User: The target is a TusA family sulfurtransferase from Natrialbaceae: MTDARNPDVTIDSRDASCPGPLIDLIGKVKGLDAGTVVELQPTERNSTTDVPEWLEEAGYDLVDIEERNEYWSIYLEVN
The starting binder is a nanobody: DVQLQASGGGSVQAGGSLRLSCVASQNIEDFDAMGWYRQVPGSQRERVALIIGSRLHYAGSVEGRFTISRDNAKNSIYLQMNNLKPEDSAVYYCRAIGDGDYWGQGTQVTVSS

Folding the sequences together gives this model.
């Protein structure tokens, strides 16, 4: 299995169109402790660009992006 | 404690324009996202337009007709609504997301044919 991280929190945004996955992330990340690893699961490729760009602007750490069969796993760490 | 005050609603004929304003009680640079939602009675609020970081997002039904903007000096966001249609009639709410998730009171937009 290629999953390099064991996330503490998984946000299933597979039913959301952009920017829904990013909104879901923003709403959750503020309540999480530093060091928490979050997996966000969007279905649209645009999220693999939009989410990392927001993470950089907001100061969160992008850990990894994994392409799955029908969705993407974007891993980030709360700092 | 964040307060958002929306204004600028009103009645117009189809094809007309309105500009909504939302003023925040704090520096809007502190929010991760701000924008506009709308709701007709009996339906869920729907996203209309959002500013997330440095990017703008629009619902397909309003793209090309509505423009969201931000004025940090006035702690305000705006929604310029052009070529209004009867289906745009709704209560429009502004939303801000930062340390919490905040909603303003609505402002009614009514578009008659």
């Amino acid at each position: 299995m290629t999953d390099a991280r064991n996330p503490d929190v998984t946000i299933d945004s597979r039913d959301a169109s952009c920017p829904g996955p990013l909104i879901d992330l923003i709403g959750k990340v503020k309540g999480l402790d530093a060091g928490t690893v979050v997996e966000l699961q969007p279905t649209e490729r645009n999220s693999t660009t939009d989410v990392p760009e927001w993470l950089e602007e907001a100061g969160y750490d992008l850990v990894d992006i994994e392409e799955r069969n029908e969705y993407w796993s974007i891993y980030l760490e709360v700092n | 404690d964040v307060q958002l005050q929306a204004s600028g609603g009103g009645s117009v004929q189809a094809g007309g324009s309105l500009r909504l304003s939302c003023v925040a009680s704090q520096n809007i640079e502190d929010f991760d996202a701000m924008g506009w939602y709308r709701q007709v009675p009996g339906s869920q609020r729907e996203r209309v337009a959002l500013i997330i970081g440095s990017r703008l997002h629009y619902a397909g039904s309003v793209e090309g007709r509505f423009t969201i903007s931000r004025d940090n000096a006035k702690n305000s966001i705006y929604l310029q609504m052009n070529n209004l249609k009867p289906e745009d009639s709704a209560v429009y709410y502004c939303r801000a997301i930062g340390d919490g998730d905040y909603w303003g009171q609505g402002t009614q937009v009514t578009v008659s044919s």
Where do they meet?

Reply: At the target's loop around P19 and a helical face where hydrophobic L22, I23, I26 and W54 lie beside charged K30, E53 and E57. All structures and outcomes here are computed, not measured. Numbering is sequential along each chain, with no antibody scheme.

User: Swaps are in the binder, and each round is compared with the best design so far, the reference. CDR2's I52 touches target P19 and L22, and CDR3's I97 touches I26. Is I52V/I97Y predicted to bind more strongly or weakly?

Reply: More weakly. V52 trades target P19 for W54, and Y97 meets I23 instead of I26. Either lost contact could matter.

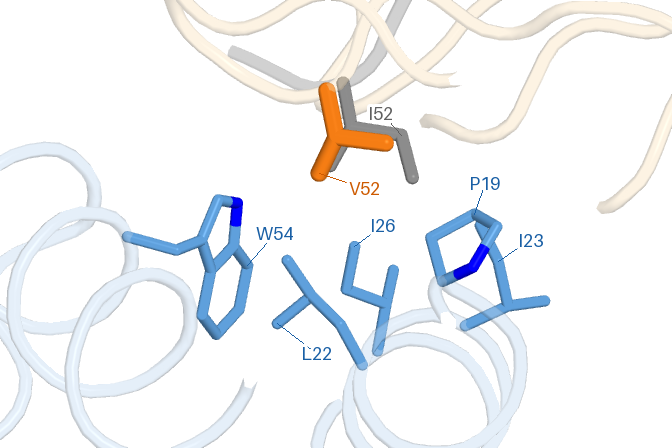
I52V near target P19, L22, I23, I26 and W54, with the old side chain gray, the new orange and target residues blue. Each close-up shows one of several predicted models, with close polar atoms joined by dashes; the text follows the consensus of the predictions, so the two can differ.

User: CDR2's G53 grazes target W54 and E57. What's the predicted effect of G53K?

Reply: Negative. Lysine forms no salt bridge with E57, and binder D32 loses target W54, suggesting the added bulk disturbs nearby packing.

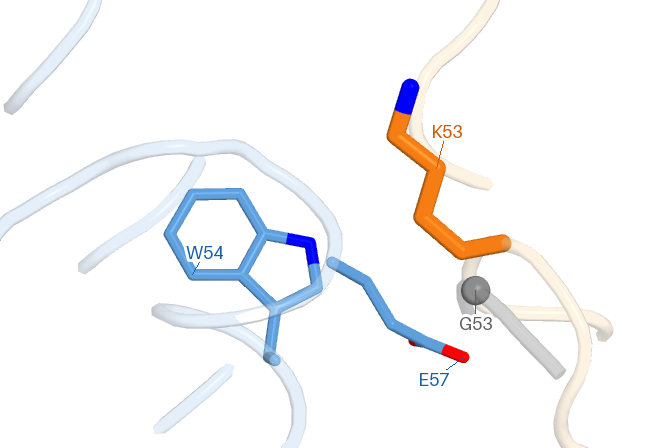
G53K beside target W54 and E57.

User: In CDR2, R55 pairs with target E53 and H57 rests on P19; CDR3's R95 skims I23. Is modelled binding gained or reduced with R55Y/H57M/R95M?

Reply: Reduced, with no reliable placement of the binder. Removing the salt bridge may contribute.

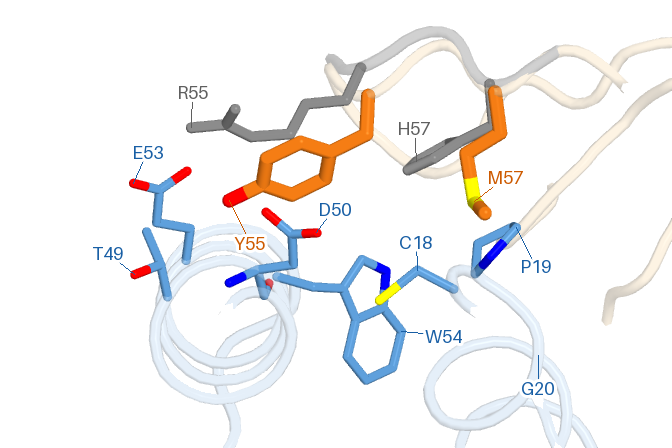
H57M/R55Y overlaid on the reference pose, near target P19, D50 and E53.

User: CDR1's A33 has no stable target contact. What happens with A33L?

Reply: Predicted binding improves, making this the reference. Leucine reaches target I23, probably burying hydrophobic surface that alanine is too short to cover.

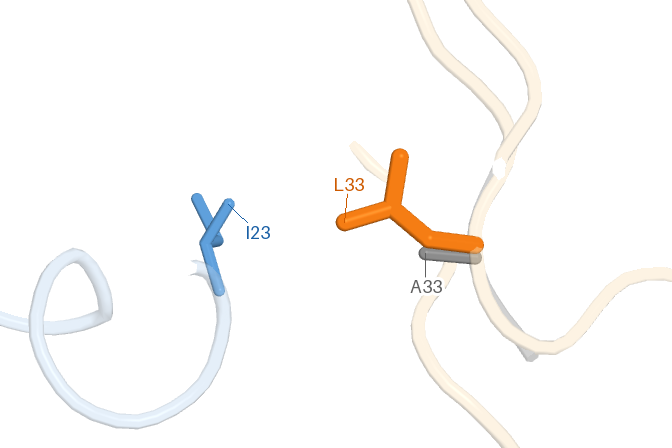
A33L beside target I23.

User: CDR1's D32 touches target I26 and W54 and pairs with K30; I52 covers P19 and L22. Stronger or weaker with D32N/I52L?

Reply: Weaker, as modelled. Neutral N32 keeps only W54, and L52 only L22. Charge and branching may both matter even when size hardly changes.

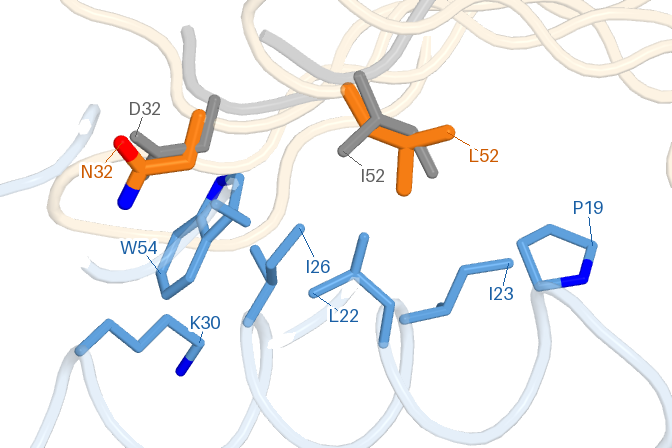
D32N/I52L near target P19, L22, K30 and W54.

User: Binder I52 and H57 share target P19. What's the effect of I52W/H57L?

Reply: Strongly negative in the prediction, and the pose is uncertain. Tryptophan may be too large for this spot.

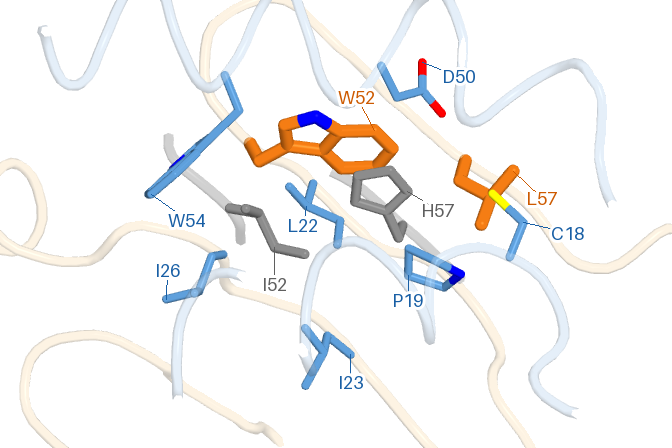
I52W/H57L near target P19, L22 and W54.

User: CDR2's L50 lies against target I23, which R95 skims, and S54 hydrogen-bonds to E57. Is binding gained or reduced with L50F/S54A/R95G?

Reply: Predicted binding is greatly reduced. F50 keeps I23, but A54 loses the hydrogen bonds and binder I52 leaves target P19. Both losses plausibly contribute.

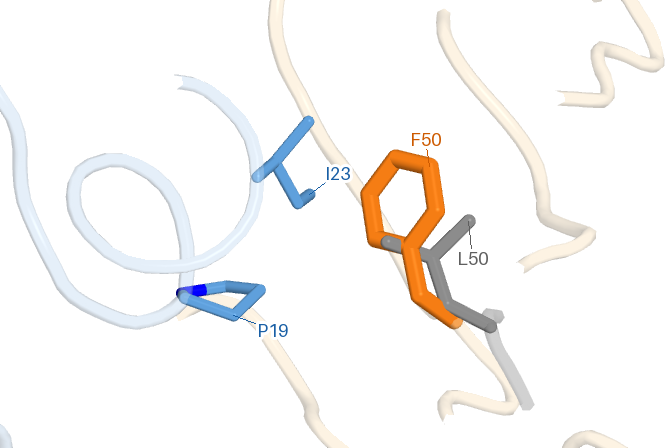
L50F beside target P19 and I23.

User: L33 touches target I23, and S54 bonds to E57. What happens if we go with L33R/S54Q?

Reply: Computed binding gets much weaker, without a dependable pose. A charge may be poorly tolerated against hydrophobic I23.

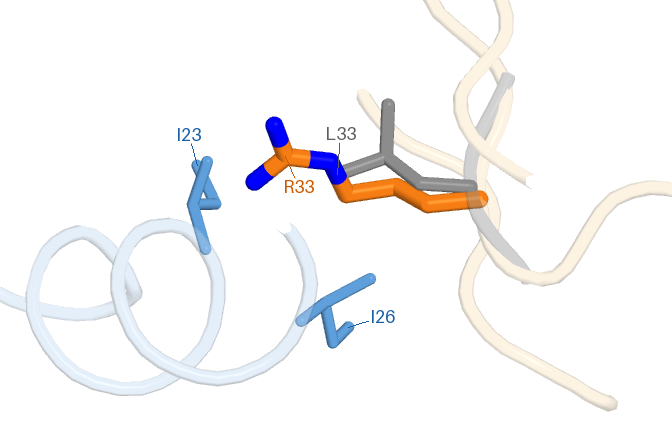
L33R overlaid on the reference pose, beside target I23 and I26.

User: L33, H57 and I97 touch target I23, P19 and I26, respectively. Is L33Y/H57F/I97M stronger or weaker?

Reply: Neither; it's predicted to be about equal, so the reference stays. Y33 adds target I26 and F57 adds C18 and D50, while M97 hardly reaches I26 and binder D32 loses W54. Gains and losses may cancel.

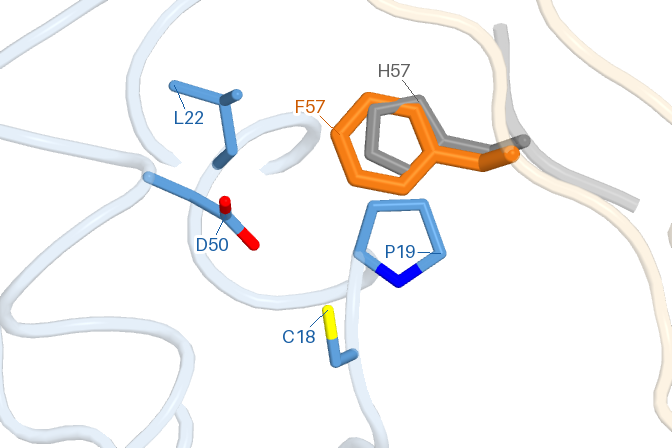
H57F near target C18, P19, L22 and D50.

User: H57 rests on target P19, while CDR3's D99 has no lasting contact. What's the predicted effect of H57Y/D99E?

Reply: Positive, and both swaps join the reference. Y57 lies against target C18, P19 and D50 and hydrogen-bonds to D50. E99 still has no steady partner, so tyrosine is the likelier contributor, though it isn't tested alone.

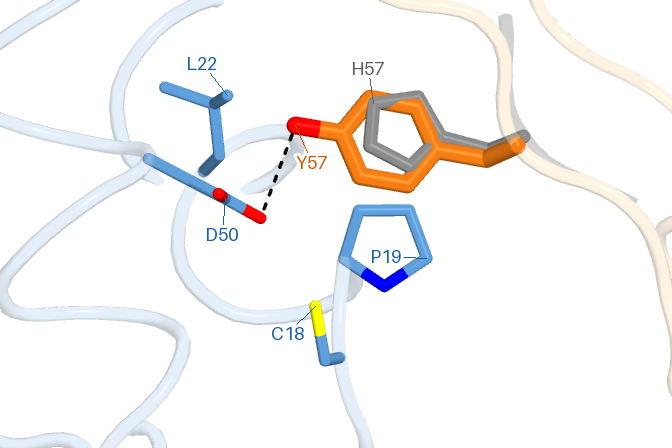
H57Y near target C18, P19, L22 and D50.

User: L33 touches target I23, G53 grazes W54 and E57, and I97 touches I26. Is binding gained or reduced with L33F/G53S/I97L?

Reply: Reduced, in the model. F33 and L97 keep the same partners. S53 bonds to target E57, but binder S54 loses its backbone bond there and D32 loses W54, perhaps a poor exchange.

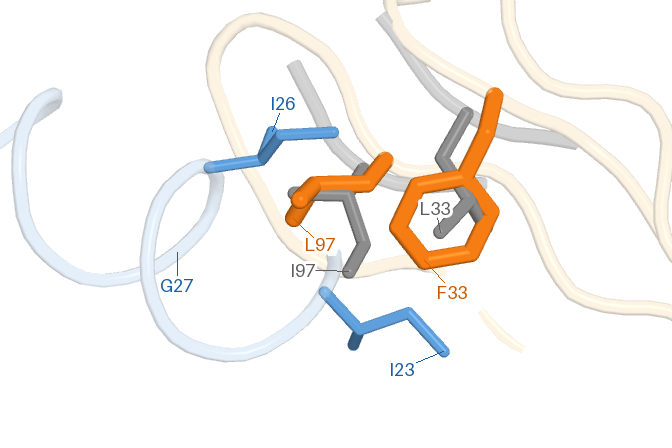
L33F/I97L near target I23, I26 and G27.

User: S54 bonds to target E57, R55 now pairs with D50 and E53, and I97 touches I26. What happens with S54R/R55K/I97L?

Reply: Predicted binding improves, and all three enter the reference. R54 keeps the backbone bond to E57 and adds packing and a salt bridge. K55 holds both acids, and L97 covers I26 and G27. The extra charge pair may help, but no swap is isolated.

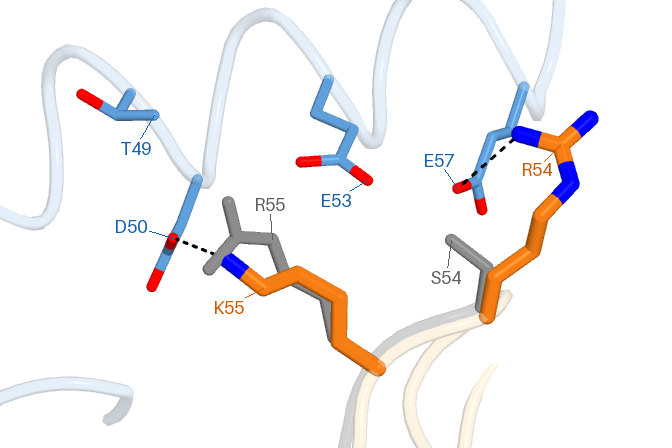
S54R/R55K near target D50, E53 and E57.

User: L33 touches target I23, I52 covers P19 and L22, and Y57 holds P19 and D50. Stronger or weaker with L33E/I52M/Y57N?

Reply: Far weaker by prediction, with no trustworthy pose. Placing an acid by I23 and removing the aromatic ring could both undermine packing.

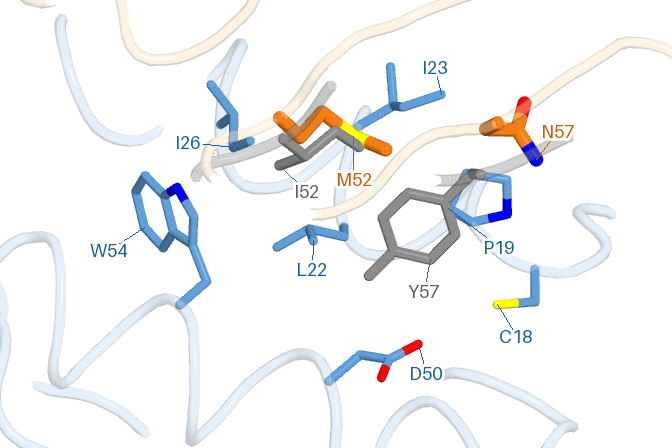
I52M/Y57N near target P19, L22 and D50.

User: With those same I52 and Y57 contacts, what's the effect of I52F/Y57I?

Reply: Strongly negative, as computed, and the placement is again unclear. Phenylalanine may crowd the site, and isoleucine cannot supply tyrosine's hydrogen bond.

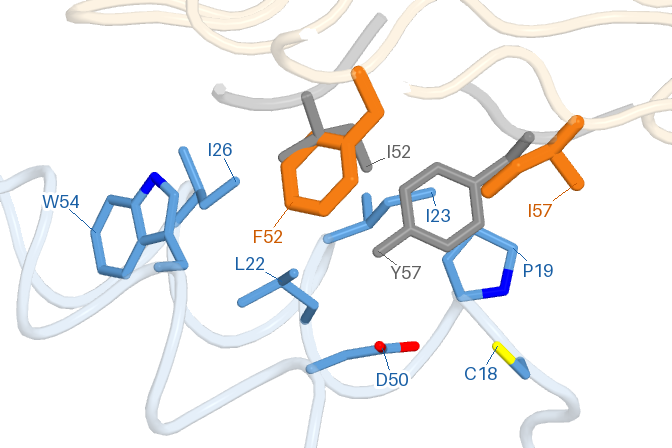
I52F/Y57I near target P19, L22 and D50.

User: D32 contacts target I26, K30 and W54, L33 touches I23, and CDR3's G98 brushes K30. Is binding gained or reduced with D32E/L33F/G98V?

Reply: Modelled binding falls sharply. E32 keeps the salt bridge but loses its packing, and binder L50 leaves target I23. F33 and V98 add no contacts. Preserving charge seems insufficient when shapes change.

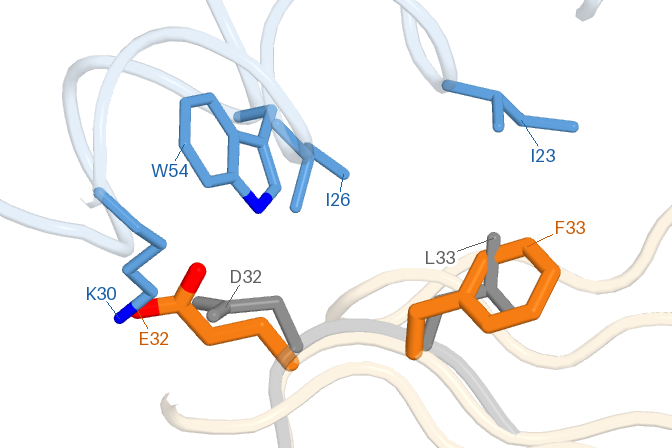
D32E/L33F near target I23, I26, K30 and W54.

User: L97 covers target I26 and G27. What happens with L97S?

Reply: Predicted binding weakens. Serine loses both contacts, probably being too short and polar. The binder's framework R47 also loses a hydrogen bond to target S17.

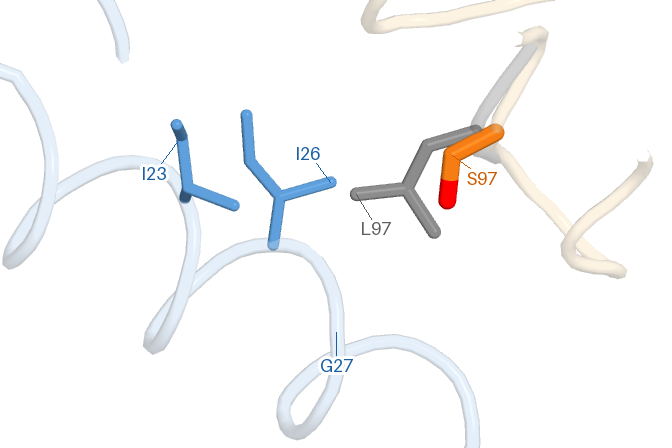
L97S near target I23, I26 and G27.

User: I52 covers target P19 and L22, and L97 covers I26 and G27. Is I52T/L97Q stronger or weaker?

Reply: Much weaker, in the prediction. T52 keeps only L22, Q97 only I26, and binder R47 loses its bonds to target S17. Polar groups appear ill suited to this oily surface.

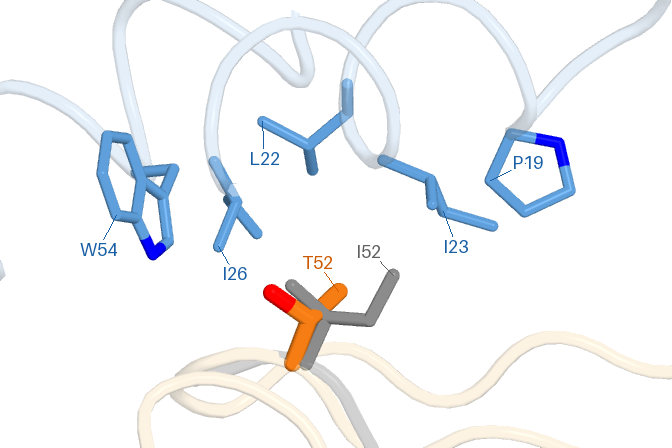
I52T near target P19, L22 and W54.

User: G53 grazes target W54 and E57, K55 pairs with D50 and E53, and G98 brushes K30. What's the predicted effect of G53Q/K55H/G98D?

Reply: Strongly negative. Q53 gains packing, but binder R54 loses its backbone bond to E57. H55 hydrogen-bonds to E53 without either salt bridge, and D98 doesn't pair with K30. A looser hold on the target's acids is the likely cost.

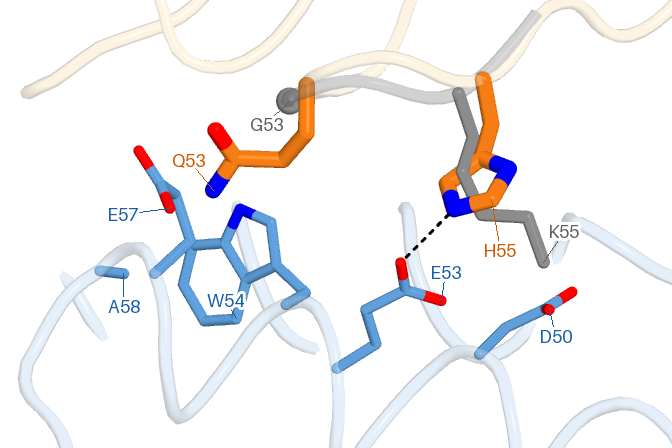
G53Q/K55H near target D50, E53, W54 and E57.

User: D32 pairs with target K30, which G98 brushes, and Y57 holds P19 and D50. Is binding gained or reduced with D32N/Y57R/G98I?

Reply: Expected binding is greatly reduced. The pose is too uncertain to explain why, though losing the acid and the ring could both hurt.

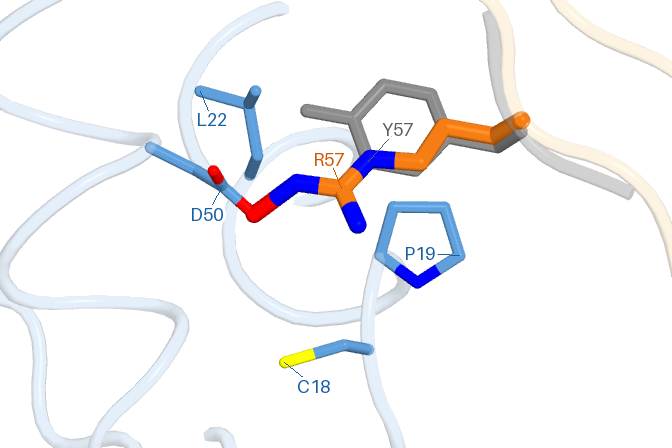
Y57R near target C18, P19, L22 and D50.

User: Which design is best overall?

Reply: The A33L/S54R/R55K/H57Y/I97L/D99E variant, confidently placed and predicted to bind far better than the start: DVQLQASGGGSVQAGGSLRLSCVASQNIEDFDLMGWYRQVPGSQRERVALIIGRKLYYAGSVEGRFTISRDNAKNSIYLQMNNLKPEDSAVYYCRALGEGDYWGQGTQVTVSS

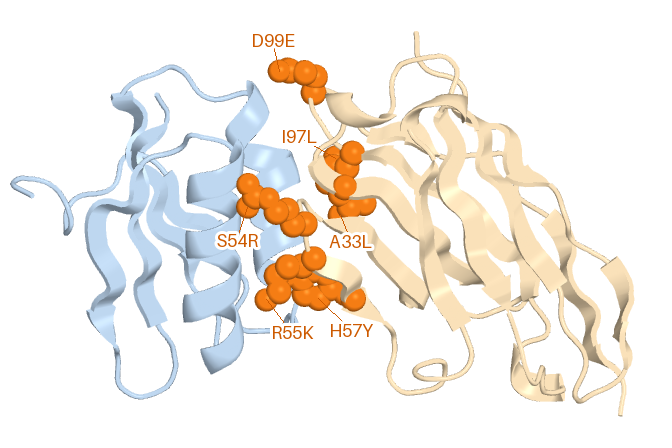
The final complex, with the target pale blue, the binder pale orange and changed side chains as orange spheres.

User: What does this target want from a binder?

Reply: The predictions favor aliphatic side chains on its hydrophobic patch: binder L33 and L50 on target I23, I52 on P19 and L22, and L97 on I26 and G27. Around that patch, they favor matched polar partners: binder D32 for target K30, R54 and K55 for the acidic D50, E53 and E57, and R47 for S17. Binder Y57 offers both a ring for P19 and a hydrogen bond to D50.

They argue against charges at binder position 33, polar residues at 97, and replacing D32, I52, G53 or the positive charge at 55. Only A33L, G53K and L97S are tested alone, so the other preferences are inferred from combined swaps.